Minibinder variants against the chi subunit of DNA polymerase III

Target, the DNA polymerase III chi subunit: MNMNAQFFVLKQQDESLAKPDDHLALAAQIAADQYRLGQRVFICVDNENTAFAIDETLWAFDPDSFVPHNLQGEGPKGGAPVEIGTTPPVGNRKVLINLANNLPDFIRRFNQVFDFVPVEAVAKQAARERFKKLRQLGANITTQDINN

Starting binder, 72 residues: SEQEEQERAEAEAAEFLDLFTSEEELQEYMEEGEGEWAELQELKAKGELTNQQKFAYVVFALGEEILAEAAQ

A model of the two together, with the target as the first chain:
């Protein structure tokens, strides 16, 4: 199965001022765009703090926008169009937005992956490792610079 | 074909190198990979690079070119 991956490369004018959350608004916008295209989305996170942060961002990021979403294990049967979690999602979801340090073991369930290259050095190295793993999985990878 | 594989490796390596945000960052990556780079060059000379090793080879080769141009 063909997999496409896009890495958003965060470029901060002063890397010492970069915040861990700089890409959450972008992730929420991507989730909204994919939802409007009729896609069901999984946002993969490592931990509860990140899950709550992106959940809050989806709620608030655009007051003129509504993106149905839930934390994994909550919400309606089959989950909302956008689901946030750490384990394989229920149902057939083809879009992954990755906010975790490592790719999920269930990555091959998805045919579209969105990932991020943070400005902080250790996290950036982790993103380079995710790039190499996605390439080894046969993904078609593109990058896009994001200047903030 | 072998030409098609080379072109893919070059395109992918260019995308990978776009992940670096400074020349200093790239220089550190090249220095940390010095042993791997030497091994890849030996394998290249023997015609023994795997497809995955071709990607790594092209990353290091392009990385050197980028750093060399910056030093001009």
């Amino acid at each position: 199965m063909n997999m496409n991956a896009q890495f958003f490369v965060l470029k901060q004018q002063d890397e010492s001022l970069a915040k861990p959350d700089d890409h959450l608004a972008l992730a929420a916008q991507i989730a909204a765009d994919q939802y409007r295209l009729g896609q069901r989305v999984f946002i993969c996170v490592d931990n509860e703090n990140t899950a709550f942060a992106i959940d809050e961002t989806l709620w608030a990021f655009d007051p003129d926008s509504f993106v149905p979403h839930n934390l994994q294990g909550e919400g309606p049967k089959g989950g909302a169009p956008v689901e946030i979690g750490t384990t394989p999602p229920v149902g057939n979801r083809k879009v992954l937005i990755n906010l975790a340090n490592n790719l999920p073991d269930f990555i091959r369930r998805f045919n579209q992956v969105f990932d991020f290259v943070p400005v902080e050095a250790v996290a950036k190295q982790a993103a380079r490792e995710r790039f190499k793993k996605l390439r080894q999985l046969g993904a078609n990878i593109t990058t896009q610079d994001i200047n903030n | 074909s072998e030409q098609e594989e080379q072109e893919r490796a070059e395109a992918e390596a260019a995308e990978f190198l776009d992940l670096f945000t400074s020349e200093e960052e790239l220089q550190e990556y090249m220095e940390e990979g010095e042993g791997e780079w030497a091994e890849l060059q030996e394998l290249k000379a023997k015609g023994e690079l795997t497809n995955q090793q071709k990607f790594a080879y092209v990353v290091f080769a392009l990385g050197e070119e980028i750093l060399a141009e910056a030093a001009q």

The site combines a helical face of the target (K124, Q125, A127, R128, F131, K132, R135, Q136) with neighboring strands (V9, V117, I141, T142, T143), so basic side chains surround a hydrophobic patch. The starting binder meets it with E12, E15, F16 and L19 from helix 1, F20 and T21 from the following loop, E25 from helix 2, and Q52 and F55 from helix 3. All structures and binding outcomes here are computed predictions, not measurements. Each mutant is compared with the parent sequence, meaning the best design up to that point.

The first mutant is F55->Y, in helix 3, where the binder's phenylalanine rests against target F131 and R135. It underperforms in silico, and F55 stays. The prediction gives no reliable bound arrangement, so one can only suppose that the added hydroxyl is poorly accommodated beside F131.

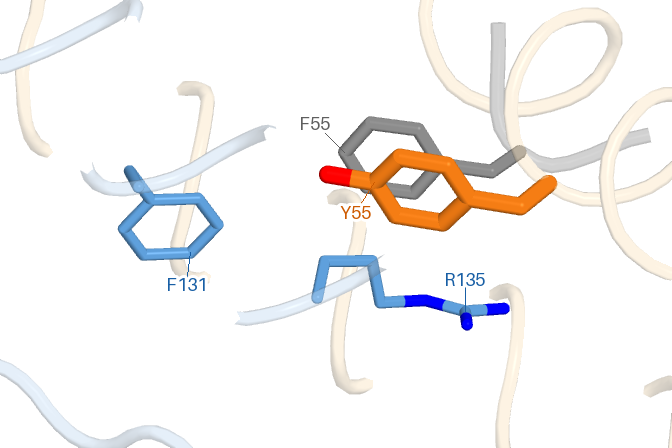
F55->Y beside target F131 and R135, with the old side chain in gray, the new one in orange and target residues in blue. Here and below, any dashes link polar atoms that lie close in one sampled model; a bond that most other predictions lack is treated as absent in the text.

N51->D changes a helix 3 asparagine that only grazes target R135. The mutant scores far above the parent sequence and takes its place. D51 forms a salt bridge with R135, while binder E15 loses its packing against target T143. The gain probably comes from placing a negative charge beside the arginine with almost no change in shape.

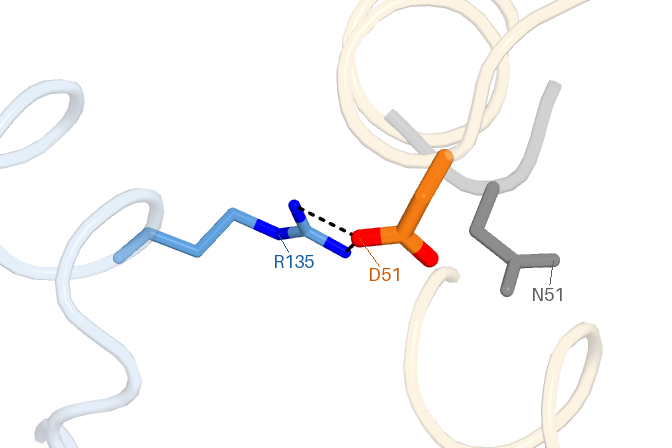
N51->D with target R135.

F16->Y alters the helix 1 ring that lies against target R128, F131 and K132. Predicted binding is reduced, so F16 is kept. Tyrosine touches the same residues and binder L19 gains a backbone hydrogen bond to R128, but binder Q52 loses its hydrogen bond to the K132 backbone and binder F55 comes off F131. Making room for the hydroxyl may shift helix 3.

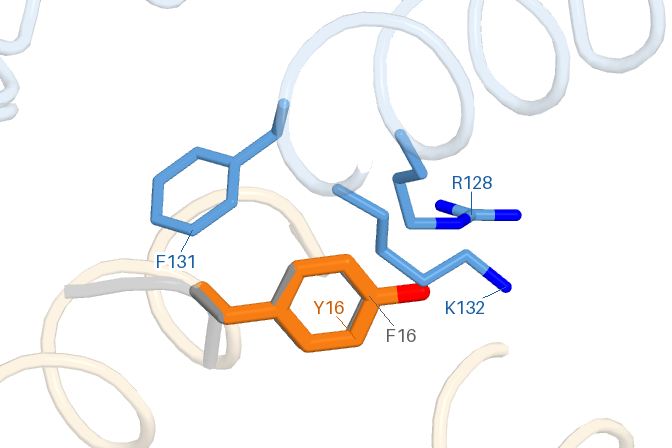
F16->Y among target R128, F131 and K132.

In the binder's loop, F20->Y modifies another ring in contact with target R128. The calculation rates it about level with the parent sequence, and it is not carried forward. Y20 keeps that contact, suggesting room for a hydroxyl here. Binder E15 and D18 gain contacts with target T142 and T143 respectively, perhaps offsetting those that binder Q52 and F55 lose with target K132 and F131.

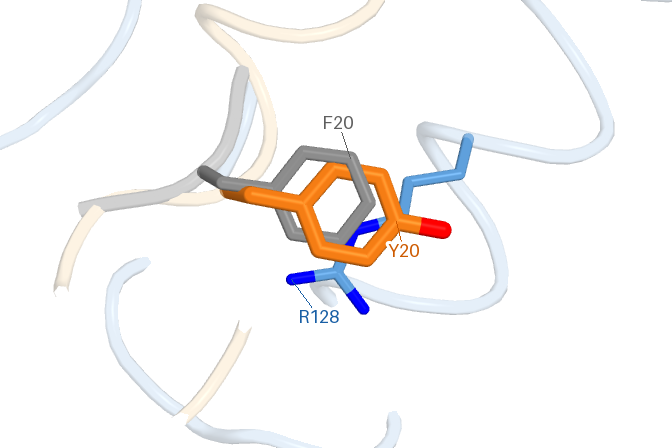
F20->Y next to target R128.

D51->L puts a hydrophobic residue in place of the aspartate paired with target R135. The calculation strongly disfavors it, and D51 remains. Leucine hardly reaches the arginine, and binder Q52 loses its hydrogen bond to the target K132 backbone. Both neutral residues tried here fall well behind aspartate, which points to the salt bridge as the cause.

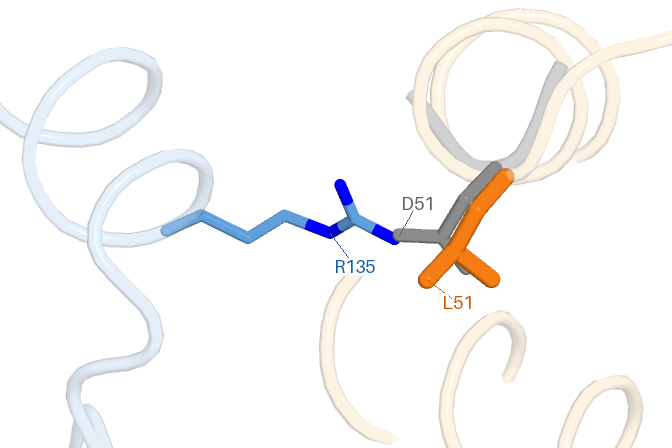
D51->L with target R135.

With F16->H, a smaller, more polar ring replaces the one lying on target R128, F131 and K132. This mutant scores far below the parent sequence and is dropped. It cannot be placed on the target with confidence. Histidine probably offers too little nonpolar surface to F131 and to the aliphatic stems of the two basic residues.

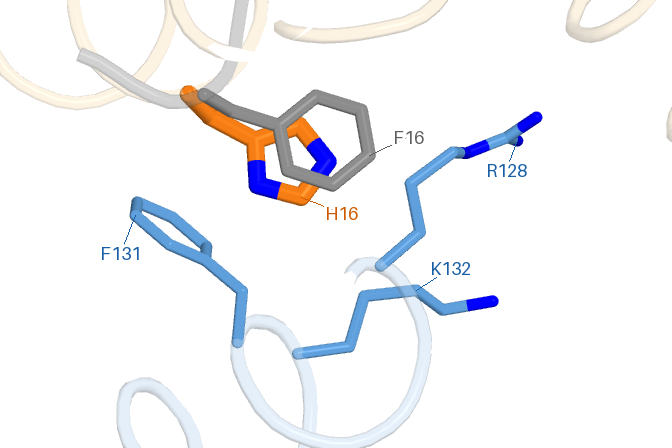
F16->H among target R128, F131 and K132.

D51->E lengthens by one methylene the acid that bridges to target R135. The mutant underperforms in silico, leaving aspartate in place. Glutamate still makes the salt bridge, but binder Q52 loses its bond to the target K132 backbone and binder F55 loses contact with target F131. Reach seems to matter alongside charge, with the longer acid displacing its helix 3 neighbors.

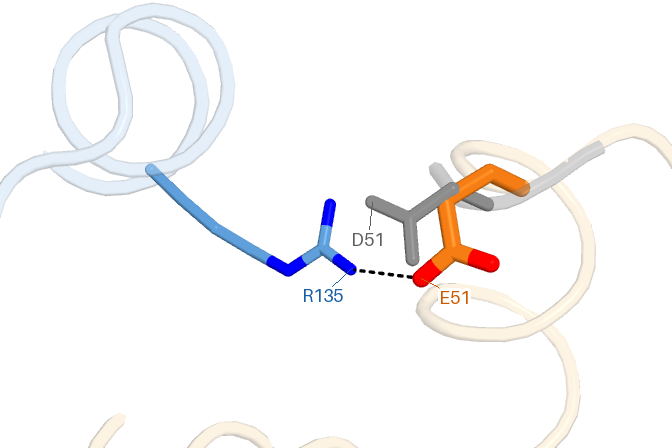
D51->E beside target R135.

Y29->H edits a helix 2 tyrosine that leans on target R128 in the parent sequence. Predicted binding is essentially unchanged, and Y29 is retained. Histidine has no persistent target contact, while binder E15, D18 and L19 pick up contacts with target T142, T143 and R128 respectively. Either the tyrosine contributes little or these gains cover its loss.

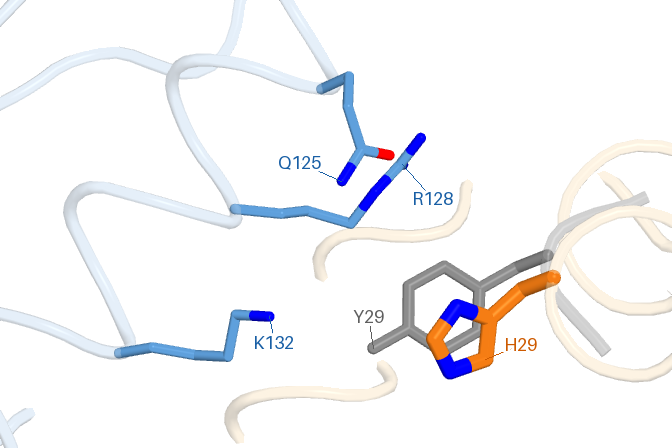
Y29->H with target Q125, R128 and K132.

A56->M enlarges a helix 3 alanine that has no consistent contact with the target. It outperforms the parent sequence in silico and is carried forward with D51. Methionine reaches target K132, with no other contact changes. Its flexible side chain likely adds nonpolar packing along the lysine's stem without disturbing its neighbors.

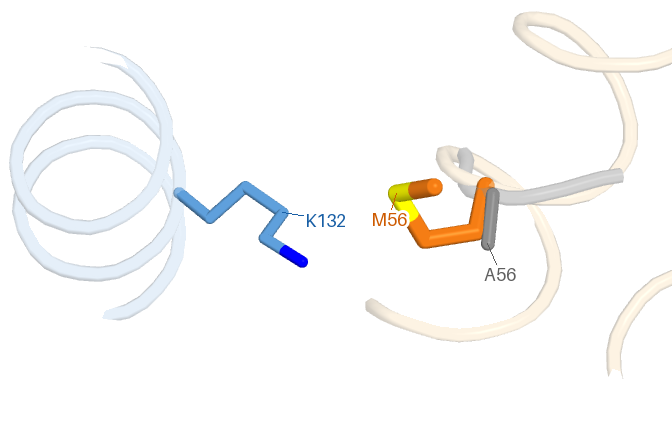
A56->M next to target K132.

F16->V trades the ring against target R128, F131 and K132 for a short, branched side chain. Predicted binding is greatly reduced, and the edit is discarded. No dependable model of the complex emerges. Hydrophobicity alone appears insufficient: valine is probably too short to span these residues, and it is also less suited to a helix.

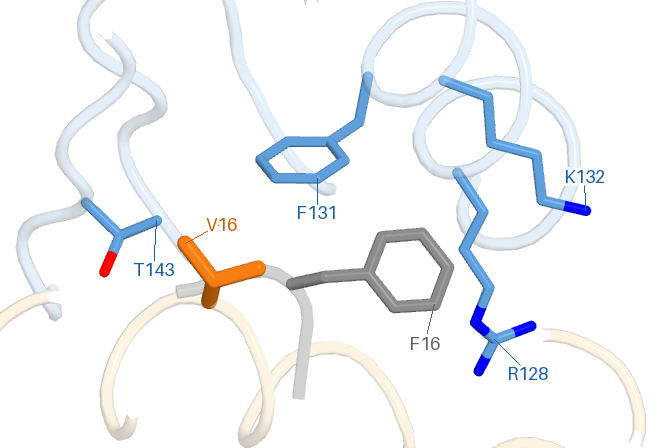
F16->V with target R128, F131, K132 and T143.

E25->D shortens the helix 2 glutamate that lies against target K124 and forms salt bridges with both K124 and R128. The mutant scores about the same as the parent sequence, which keeps E25. Aspartate holds only the R128 bridge, while binder T21 now packs against K124 and binder L19 against target F7. The bridge to K124 seems dispensable, or is offset by the new packing.

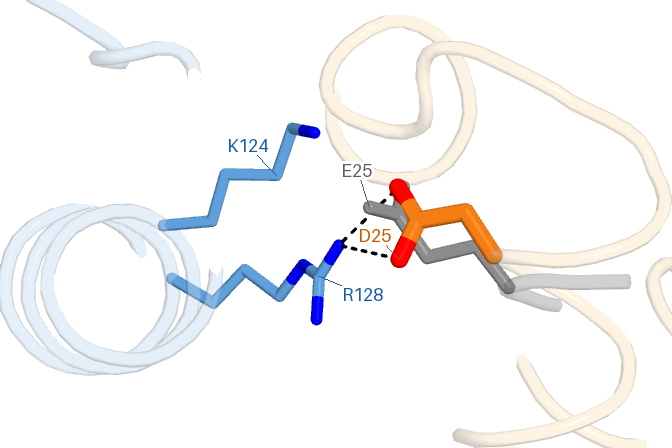
E25->D beside target K124 and R128.

D18->K reverses the charge of a helix 1 residue that only brushes target V9, T143 and D145. The calculation favors this mutant, and it becomes the parent sequence. K18 packs against T143, binder E15 gains a backbone hydrogen bond to T143, and binder L19 adds packing with T143 and a backbone hydrogen bond to target R128. Removing an acid near D145 may relieve repulsion and let helix 1 settle closer, although no salt bridge to D145 appears.

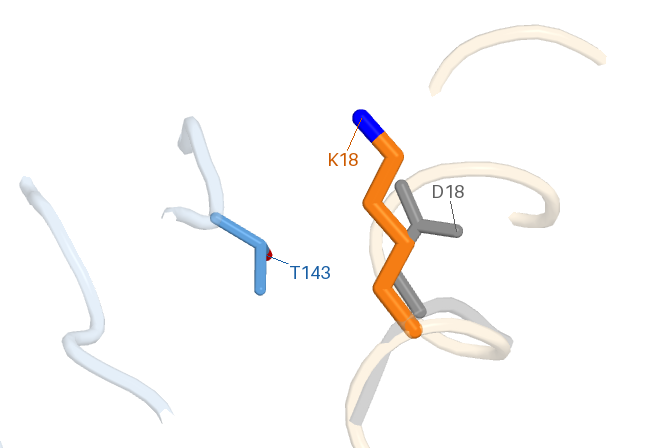
D18->K with target T143.

L19->Y replaces the helix 1 leucine that sits among target V117, R128, F131 and T143 and bonds to R128 through its backbone. It underperforms by a wide margin in silico, so L19 stays. The binder's placement becomes uncertain. Either the ring's bulk or the burial of its hydroxyl could be responsible, and this mutant alone cannot separate the two.

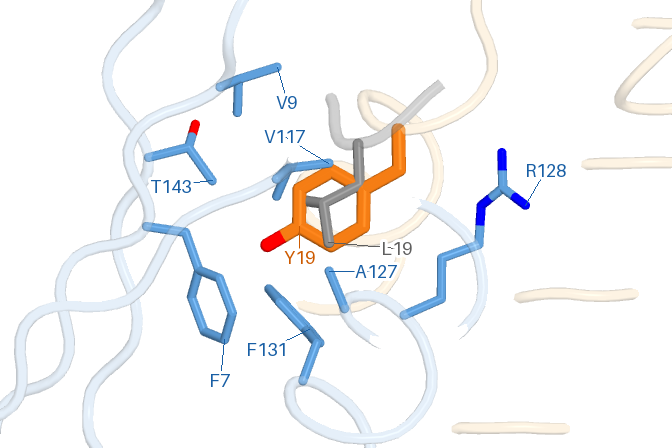
L19->Y among target F7, V9, V117, A127, R128, F131 and T143.

M56->F puts an aromatic ring where the binder's methionine meets target K132. The result scores far below the parent sequence, and M56 is kept. Phenylalanine still touches K132, but binder E15 loses its backbone hydrogen bond to target T143 and binder L19 loses its packing there. A rigid ring may tilt the binder where methionine can bend, though these modest changes do not fully explain so large a drop.

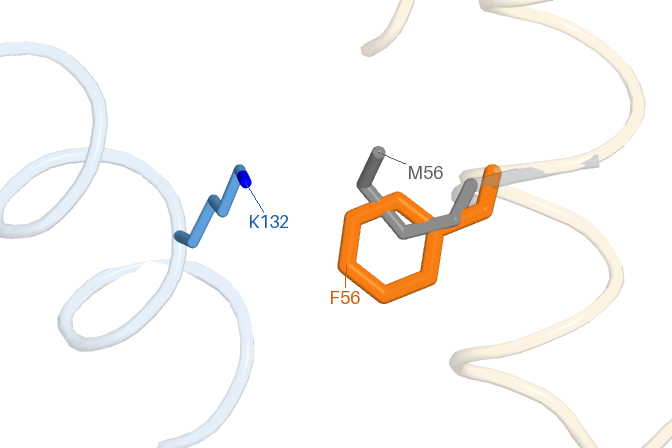
M56->F beside target K132.

L19->F returns to the leucine surrounded by target V117, R128, F131 and T143. The calculation has no clear preference, and leucine is retained. Phenylalanine keeps those packing partners and adds target F7 and A127, but the backbone bond to R128 goes, as does a hydrogen bond from binder E15 to T143. Since a ring fits, tyrosine's penalty most likely comes from its hydroxyl.

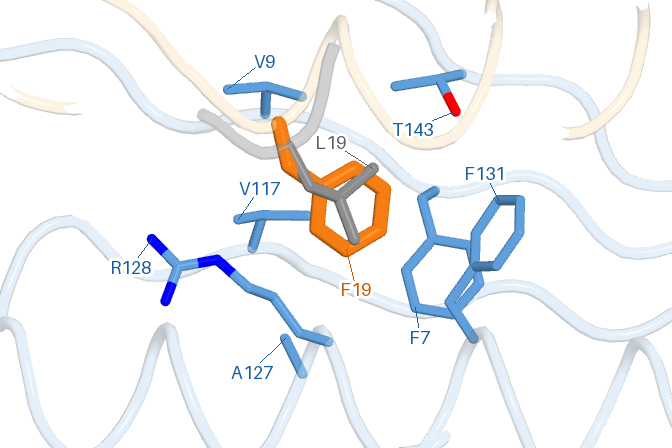
L19->F among target F7, V9, V117, A127, R128, F131 and T143.

T21->W replaces the loop threonine that hydrogen bonds to target K124. The mutant is disfavored by the calculation and set aside. Tryptophan lies against target L10, K11, Q12 and V119 and bonds to the L10 backbone. However, the K124 bond disappears, and target T143 loses its packing with binder L19 and its bond to the backbone of binder E15. Reaching the new patch may pull helix 1 out of position.

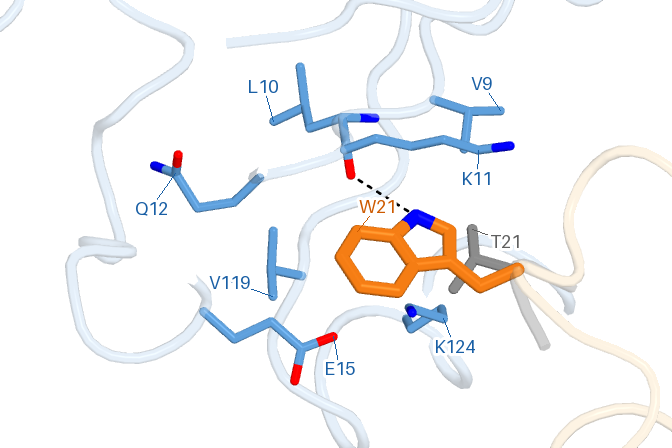
T21->W with nearby target residues, including L10, K11, Q12, V119 and K124.

F16->R brings a positive charge to the binder position in contact with target R128, F131 and K132. Predicted binding is sharply reduced, and the parent sequence stands. There is no trustworthy bound structure to inspect, but arginine would be expected both to give up the ring's packing and to repel the basic residues around it.

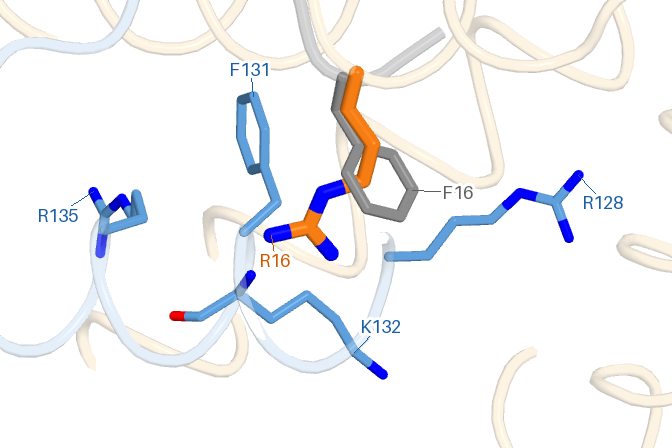
F16->R laid onto the pose of the parent sequence, with target R128, F131, K132 and R135.

The best design of the series carries N51->D + A56->M + D18->K. It scores far above the starting binder, and its interface is predicted with confidence.

Its sequence is: SEQEEQERAEAEAAEFLKLFTSEEELQEYMEEGEGEWAELQELKAKGELTDQQKFMYVVFALGEEILAEAAQ

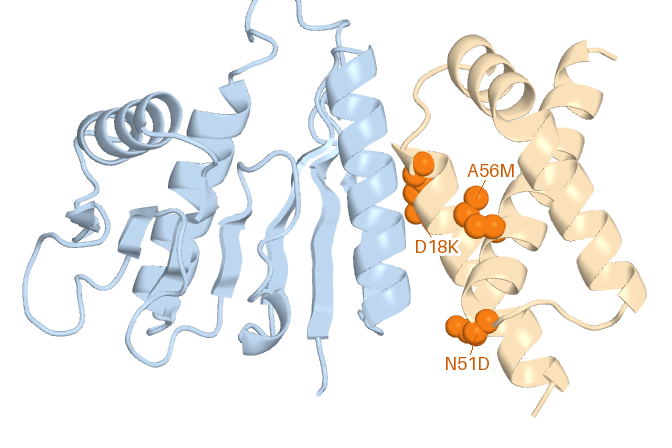
The whole final complex, with the target in pale blue, the binder in pale orange and the side chains that differ from the start as orange spheres.

The predictions favor a binder with a hydrophobic center on target F131, supplied by binder F16, L19 and F55. Position 16 prefers phenylalanine to every replacement tried, especially histidine, valine and arginine. Position 19 accepts leucine or phenylalanine. Tyrosine is disfavored at all three positions, though tolerated at loop position 20.

Around that center, the modelled interface pairs binder acids with the target's basic helix. Aspartate at binder position 51, facing target R135, gives the largest predicted gain; glutamate does less well, and asparagine and leucine far less. Binder position 25 takes either acid opposite target R128, and position 29 tolerates histidine. The calculations also favor flexible methionine at binder position 56 against target K132, where phenylalanine is best avoided, and lysine over aspartate at binder position 18 beside target T143. Extra contacts do not by themselves improve predicted binding: tryptophan at binder position 21 touches more of the target, gives up existing contacts and scores lower.